# Substitutions in a minibinder against a Fusobacteriales N-acetyltransferase domain

The target was an N-acetyltransferase domain-containing protein from Fusobacteriales. Nothing here was made or assayed; all structures and binding effects are predictions.

Target sequence: MFHKFEGKYDKIILEPLKKEDIEDLRLLRNKKENRECFIYQKEISKEEQEKWFEKYLEKETDIMFVVSLKEDKRPIGYVALYDIDNEKKTCEFGRIIVDKTKVLEKGIGAQITKCCCDIGFEKLGMNMIYLEVFSDNIPALKTYLKVGFIERKRYIKNDKEIIYMEYFK

Starting design: MSPDERLQLWKEAYEMPEDLEEYKSFAKGLRKFIEIALAEGVKLSPNFRKDAERFLKTVEDKIKELEQ

Folding the sequences together gives this model.
Amino acid sequence: MFHKFEGKYDKIILEPLKKEDIEDLRLLRNKKENRECFIYQKEISKEEQEKWFEKYLEKETDIMFVVSLKEDKRPIGYVALYDIDNEKKTCEFGRIIVDKTKVLEKGIGAQITKCCCDIGFEKLGMNMIYLEVFSDNIPALKTYLKVGFIERKRYIKNDKEIIYMEYFK
Amino acid sequence: MSPDERLQLWKEAYEMPEDLEEYKSFAKGLRKFIEIALAEGVKLSPNFRKDAERFLKTVEDKIKELEQ
Repeated sequence: MFHKFEGKYDKIILEPLKKEDIEDLRLLRNKKENRECFIYQKEISKEEQEKWFEKYLEKETDIMFVVSLKEDKRPIGYVALYDIDNEKKTCEFGRIIVDKTKVLEKGIGAQITKCCCDIGFEKLGMNMIYLEVFSDNIPALKTYLKVGFIERKRYIKNDKEIIYMEYFK
Repeated sequence: MSPDERLQLWKEAYEMPEDLEEYKSFAKGLRKFIEIALAEGVKLSPNFRKDAERFLKTVEDKIKELEQ
């Protein structure tokens, strides 16, 4: 389902993911450094991406955004809120990817995270947003702490230690 | 990771530039972390409470400064 949620924060804008965005998303996701951050580490084909987007449009629980710079509207990355549960008022934050060739300054990940979570709280009516992060991903851990996420528990998933974190409205 | 090691990560995260809204969100998370760690009481160094409360006060004082 197409969504119309958008937001701005500091230097960035979040806007709905559209069909014309999915090839650039695929190319960025397929870069080696980005694949290593996801459970599915193989290259995504054009056919796989199109099938994924069709299923994405059928889901009512997942929304994705294109991240752009305010100053020139240049796309620099992507982020999502998913598993939206309107009974519990919770959702998961993730699928964050930033094209580091387009942005070198520090703090962009925190801006994206804060902006995306603000959409979840203010526009989706969520009360809590959670995430999973690999315990050895110290830069991401620091980003989430800066935003206000707290560690709740740790567990093993696919032979890797995962930290589960929560962020309350 | 011990509560003292986790507190160090909070301190490292604080050093990045941020606005009033970000400091408020950071302080809220930090407060909750400290409350949980003290309530559980597991693997706390002798100075954890003092160190954690001092750091929280630093963040709270920054927020008061920015609100003026």

The 68-residue binder rested two helices against the target. On the first, Arg6 formed a salt bridge with target Glu151, and Trp10 lay against target Leu145 and Ile150. On the second, Ser25 hydrogen-bonded to target Tyr167, Lys28 bonded to the backbone of target Phe168 and Lys169, and Lys32 leaned on target Ile150. Below, residues belong to the binder unless marked as the target's.

## Variant 1

Phenylalanine 26 to tyrosine and isoleucine 36 to glutamate were examined together. Predicted binding was diminished. Phe26 had rested on target Leu145 and Lys146, while Ile36 grazed target Ile150 and Arg152. The variant could not be placed reliably, so the effect of each added polar group stayed unclear.

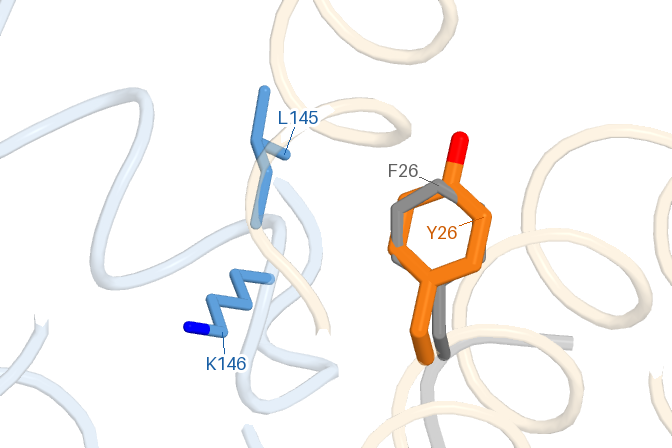
Phenylalanine 26 to tyrosine by target Leu145 and Lys146, with the old side chain gray, the new orange and target residues blue. In every panel, a dashed line is a polar contact in that particular model; only those that persist from model to model count as bonds in the text.

## Variant 2

Judged against the running best, the proline 17 to leucine variant's modelled hold was firmer. Proline had only brushed target Lys146; leucine packed against it, probably suiting lysine's hydrocarbon stem. Ile36 also settled on target Arg152, although Ser25 lost its bond to target Tyr167. Leu17 was carried forward.

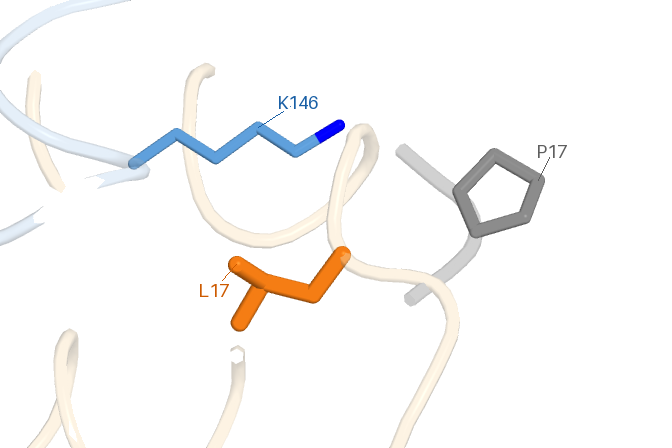
Proline 17 to leucine by target Lys146, with the old binder overlaid on the new pose.

## Variant 3

The leucine 9 to threonine variant looked like a far worse binder in the prediction. Leu9 had only skimmed target Leu141, Lys142 and Leu145, and no dependable pose emerged with threonine. Such light contacts did not explain the loss.

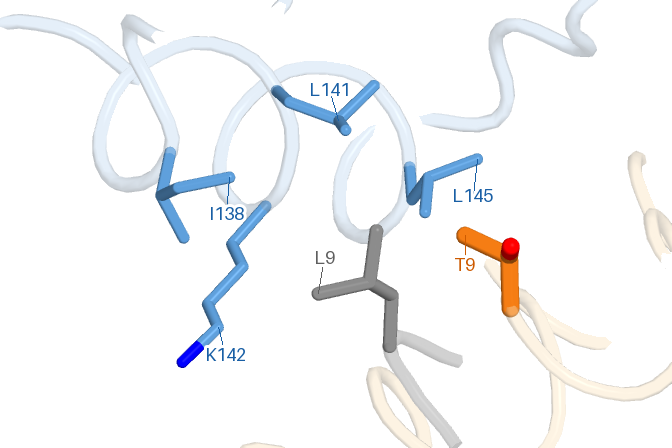
Leucine 9 to threonine by target Ile138, Leu141, Lys142 and Leu145.

## Variant 4

Methionine 16 to aspartate and lysine 28 to histidine were examined together. Computed binding was greatly enhanced. Asp16 kept methionine's packing and backbone hydrogen bond with target Lys146, but not its packing on target Lys142. His28 preserved the bonds to the target backbone. Ser25 bonded to target Tyr167 and the backbone of target Val147, and Phe33 reached target Ile150.

Both substitutions made the binder less positive beside target lysines, which may have helped, though neither was isolated. Both were kept.

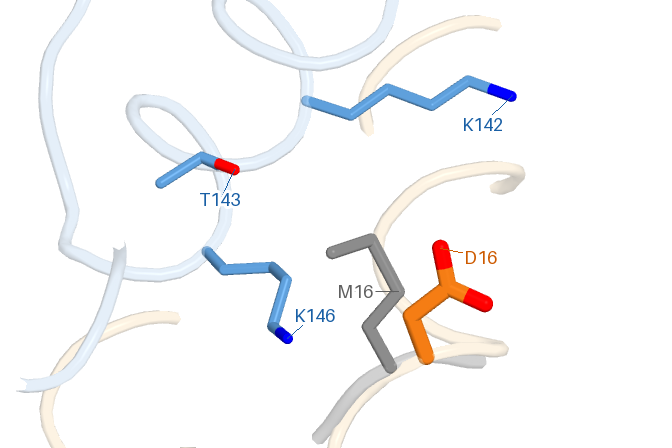
Methionine 16 to aspartate by target Lys142, Thr143 and Lys146.

## Variant 5

With alanine 13 to glycine and lysine 32 to asparagine, the predicted hold was much looser than the running best's. Ala13 had touched target Leu145, and Lys32 had lain across target Ile150 and Phe168. No trustworthy pose resulted. Either shorter side chain could have sacrificed nonpolar contact, and glycine can weaken a helix.

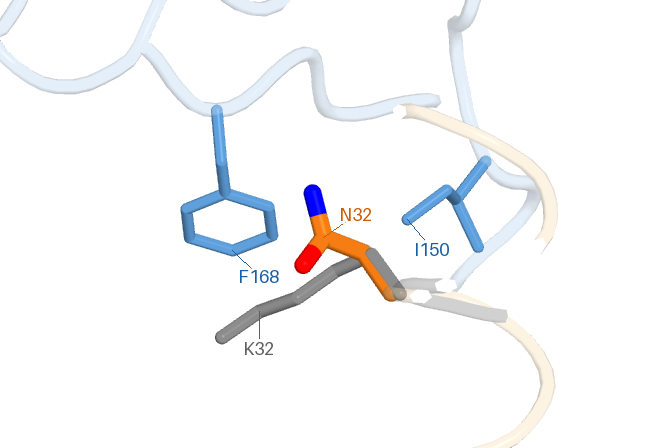
Lysine 32 to asparagine by target Ile150 and Phe168.

## Variant 6

The arginine 6 to histidine variant looked like a worse binder in the model. Both residues packed on target Glu151, but arginine's hydrogen bond to its backbone gave way to one with its side chain. Histidine, shorter and mostly neutral, probably complemented this acid less well.

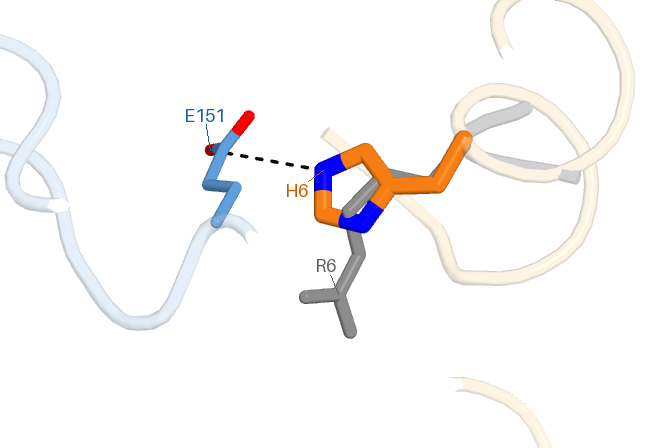
Arginine 6 to histidine by target Glu151.

## Variant 7

Leucine 9 to proline was examined next. Predicted binding was essentially unaffected. Leucine had grazed target Leu141 and Leu145; proline grazed only the latter. A new salt bridge between Asp16 and target Lys142 may have offset Arg6's lost packing on target Glu151. Why helix-straining proline was tolerated when threonine was not remained unexplained. Leu9 stayed.

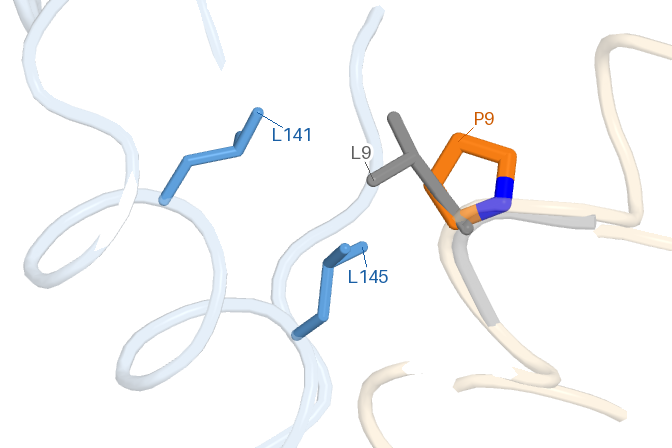
Leucine 9 to proline by target Leu141 and Leu145.

## Variant 8

Judged against the running best, the serine 25 to glutamine variant's computed hold was far looser. Glutamine still touched target Lys114, but traded serine's hydrogen bonds with target Val147 and Tyr167 for packing on that valine and a bond to target Tyr9. Asp16 and Phe26 stopped packing on target Lys146, suggesting that the longer side chain disturbed the fit.

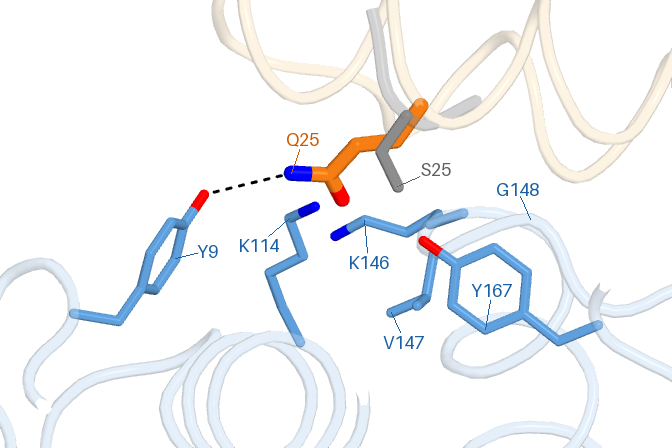
Serine 25 to glutamine among target Tyr9, Lys114, Lys146, Val147, Gly148 and Tyr167.

## Variant 9

The variant with alanine 13 to serine and leucine 17 to isoleucine looked like a much poorer binder in the prediction. Position 13 exchanged packing on target Leu145 for a hydrogen bond to the backbone of target Lys142. Ile17 still lay against target Lys146, but Asp16 no longer did. Lost nonpolar contact or altered branching could have been responsible.

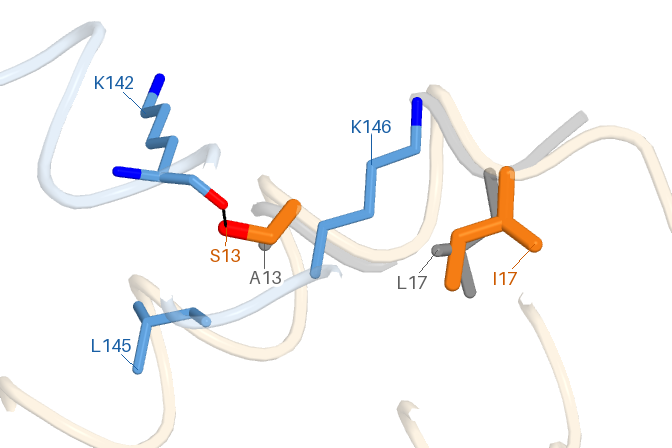
Alanine 13 to serine and leucine 17 to isoleucine by target Lys142, Leu145 and Lys146.

## Variant 10

Lysine 32 to arginine was examined alone. Modelled binding was diminished. Arginine also covered target Ile150 and Phe168, but Phe33 left that isoleucine, and salt bridges from Glu22 to target Lys146 and Glu40 to target Arg152 disappeared. The bulkier tip may have unsettled the second helix.

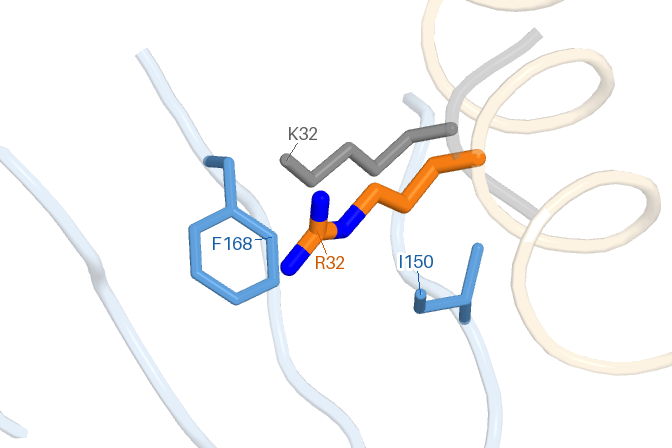
Lysine 32 to arginine by target Ile150 and Phe168.

## Variant 11

With histidine 28 to tyrosine and lysine 32 to methionine, the predicted hold was looser than the running best's. The binder took a different pose. Tyr28 met target Arg154 instead of bonding to the target backbone, and Met32 moved from target Ile150 and Phe168 to target Leu141 and Leu145. The original residues may have helped orient the helix.

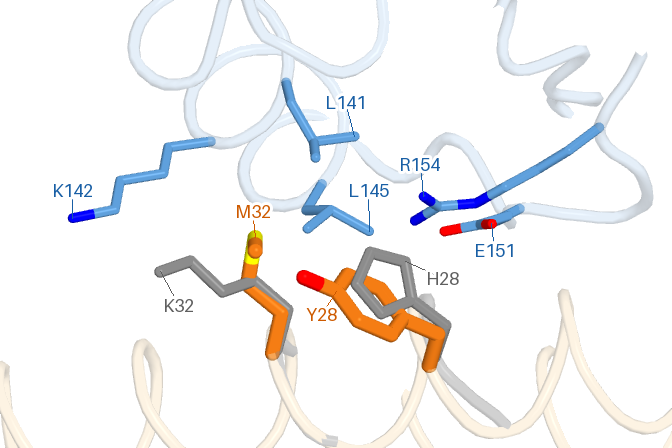
Histidine 28 to tyrosine and lysine 32 to methionine by target Leu141, Lys142, Leu145, Glu151 and Arg154, with the old binder overlaid on the new pose.

## Variant 12

The variant with tryptophan 10 to histidine and serine 25 to asparagine looked like a better binder in the model. His10 retained only target Leu145, leaving target Gly148 and Ile150. Asn25 packed on target Lys114 and Val147 without serine's hydrogen bonds.

Leu9 settled on target Leu141. Arg6 and Asp16 exchanged hydrogen bonds involving backbone atoms for salt bridges with target Glu151 and Lys142, respectively. The gain may have come from this reseating of the first helix, though neither substitution could be credited alone. Both were carried forward.

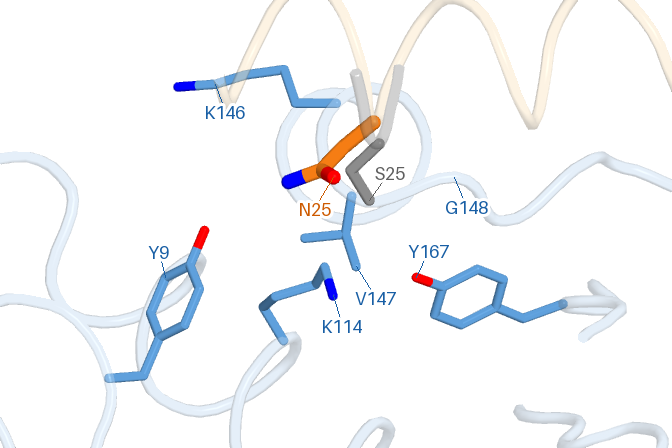
Serine 25 to asparagine among target Tyr9, Lys114, Lys146, Val147, Gly148 and Tyr167.

## Variant 13

Arginine 6 to histidine was examined on the new running best. Predicted binding was sharply diminished. Histidine kept the packing on target Glu151 but replaced the salt bridge with a hydrogen bond. Losing that charge pair plausibly made the penalty larger than before.

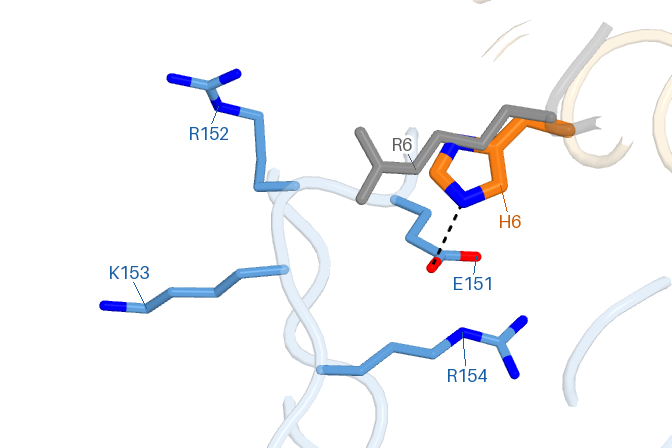
Arginine 6 to histidine by target Glu151, Arg152, Lys153 and Arg154.

## Variant 14

With asparagine 25 to glutamine and phenylalanine 26 to glutamine, the computed hold was far looser than the running best's. Gln25 kept asparagine's packing partners, but position 26 lost its backbone hydrogen bond with target Lys146. Leu9 left target Leu141, and Glu21 lost its bond to target Tyr9. Gln25 may again have been too long, though losing the aromatic ring could also have mattered.

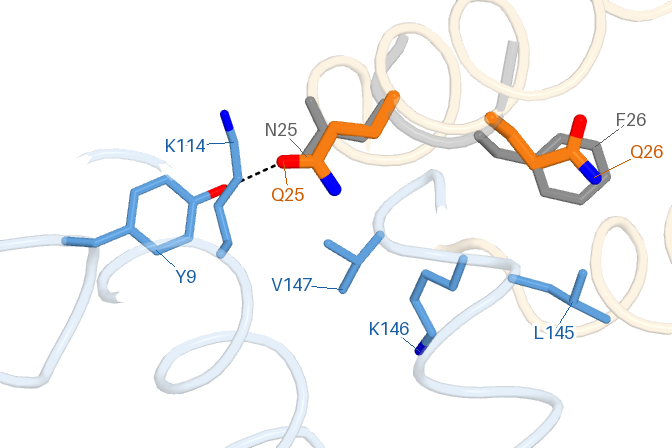
Asparagine 25 and phenylalanine 26, each to glutamine, by target Tyr9, Lys114, Leu145, Lys146 and Val147.

## Variant 15

The phenylalanine 33 to tyrosine variant looked like neither a better nor a worse binder in the prediction. Either ring rested on target Ile150, and the hydroxyl apparently added nothing. Phe33 stayed.

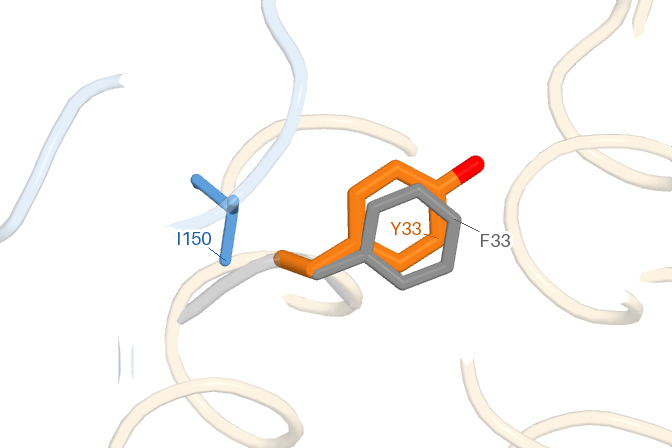
Phenylalanine 33 to tyrosine by target Ile150.

## Variant 16

Leucine 9 to methionine and histidine 10 to leucine were examined together. Modelled binding was diminished. Met9 maintained the contact with target Leu141, but Leu10 only grazed target Leu145, where histidine had packed. A flat ring may fit there better, although the effects were not separated.

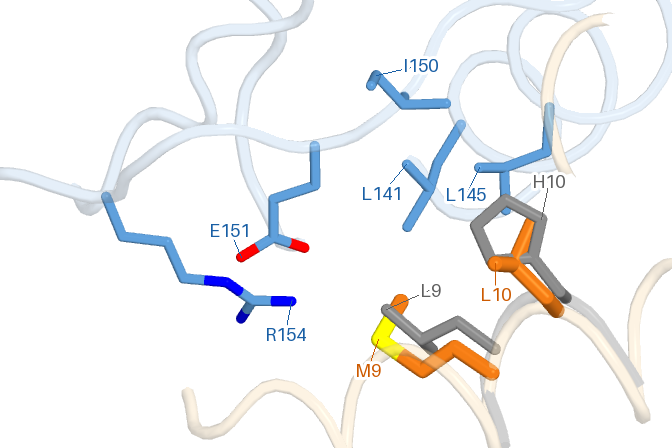
Leucine 9 to methionine and histidine 10 to leucine by target Leu141, Leu145, Ile150, Glu151 and Arg154.

## What the predictions favor

Variant 12 was best overall, carrying His10, Asp16, Leu17, Asn25 and His28. It was predicted to bind far better than the start, with a confidently modelled interface.

Final design: MSPDERLQLHKEAYEDLEDLEEYKNFAHGLRKFIEIALAEGVKLSPNFRKDAERFLKTVEDKIKELEQ

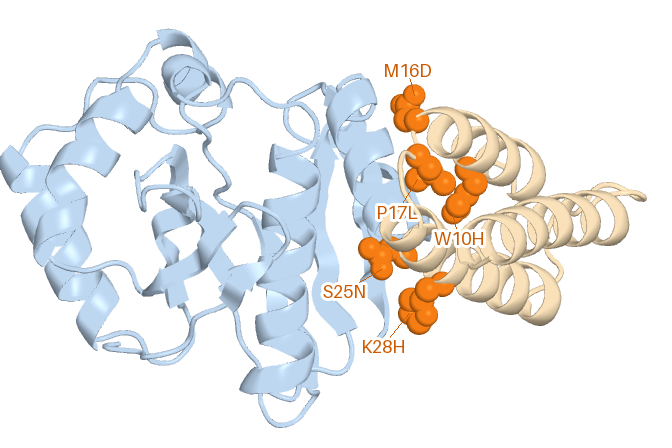
The final complex, with the target pale blue, the binder pale orange and side chains differing from the start as orange spheres.

The predictions favored nonpolar contact with the target's exposed hydrophobic residues: a ring at position 10 and alanine at 13 against target Leu145, phenylalanine or tyrosine at 33 against target Ile150, and Lys32's stem and Ile36 against target Phe168. Leu17 suited the stem of target Lys146.

Around these, the best model paired opposite charges: Arg6 with target Glu151, Asp16 with target Lys142, Glu22 with target Lys146, and Glu40 with target Arg152. It also held a compact polar residue at 25, Phe26 beside target Lys146, and His28 bonded to the target backbone.

The single substitutions to avoid were histidine at 6, threonine at 9, glutamine at 25 and arginine at 32. Replacing Ala13, Phe26 or Ile36 was also disfavored, but only in paired substitutions, so those preferences were less certain.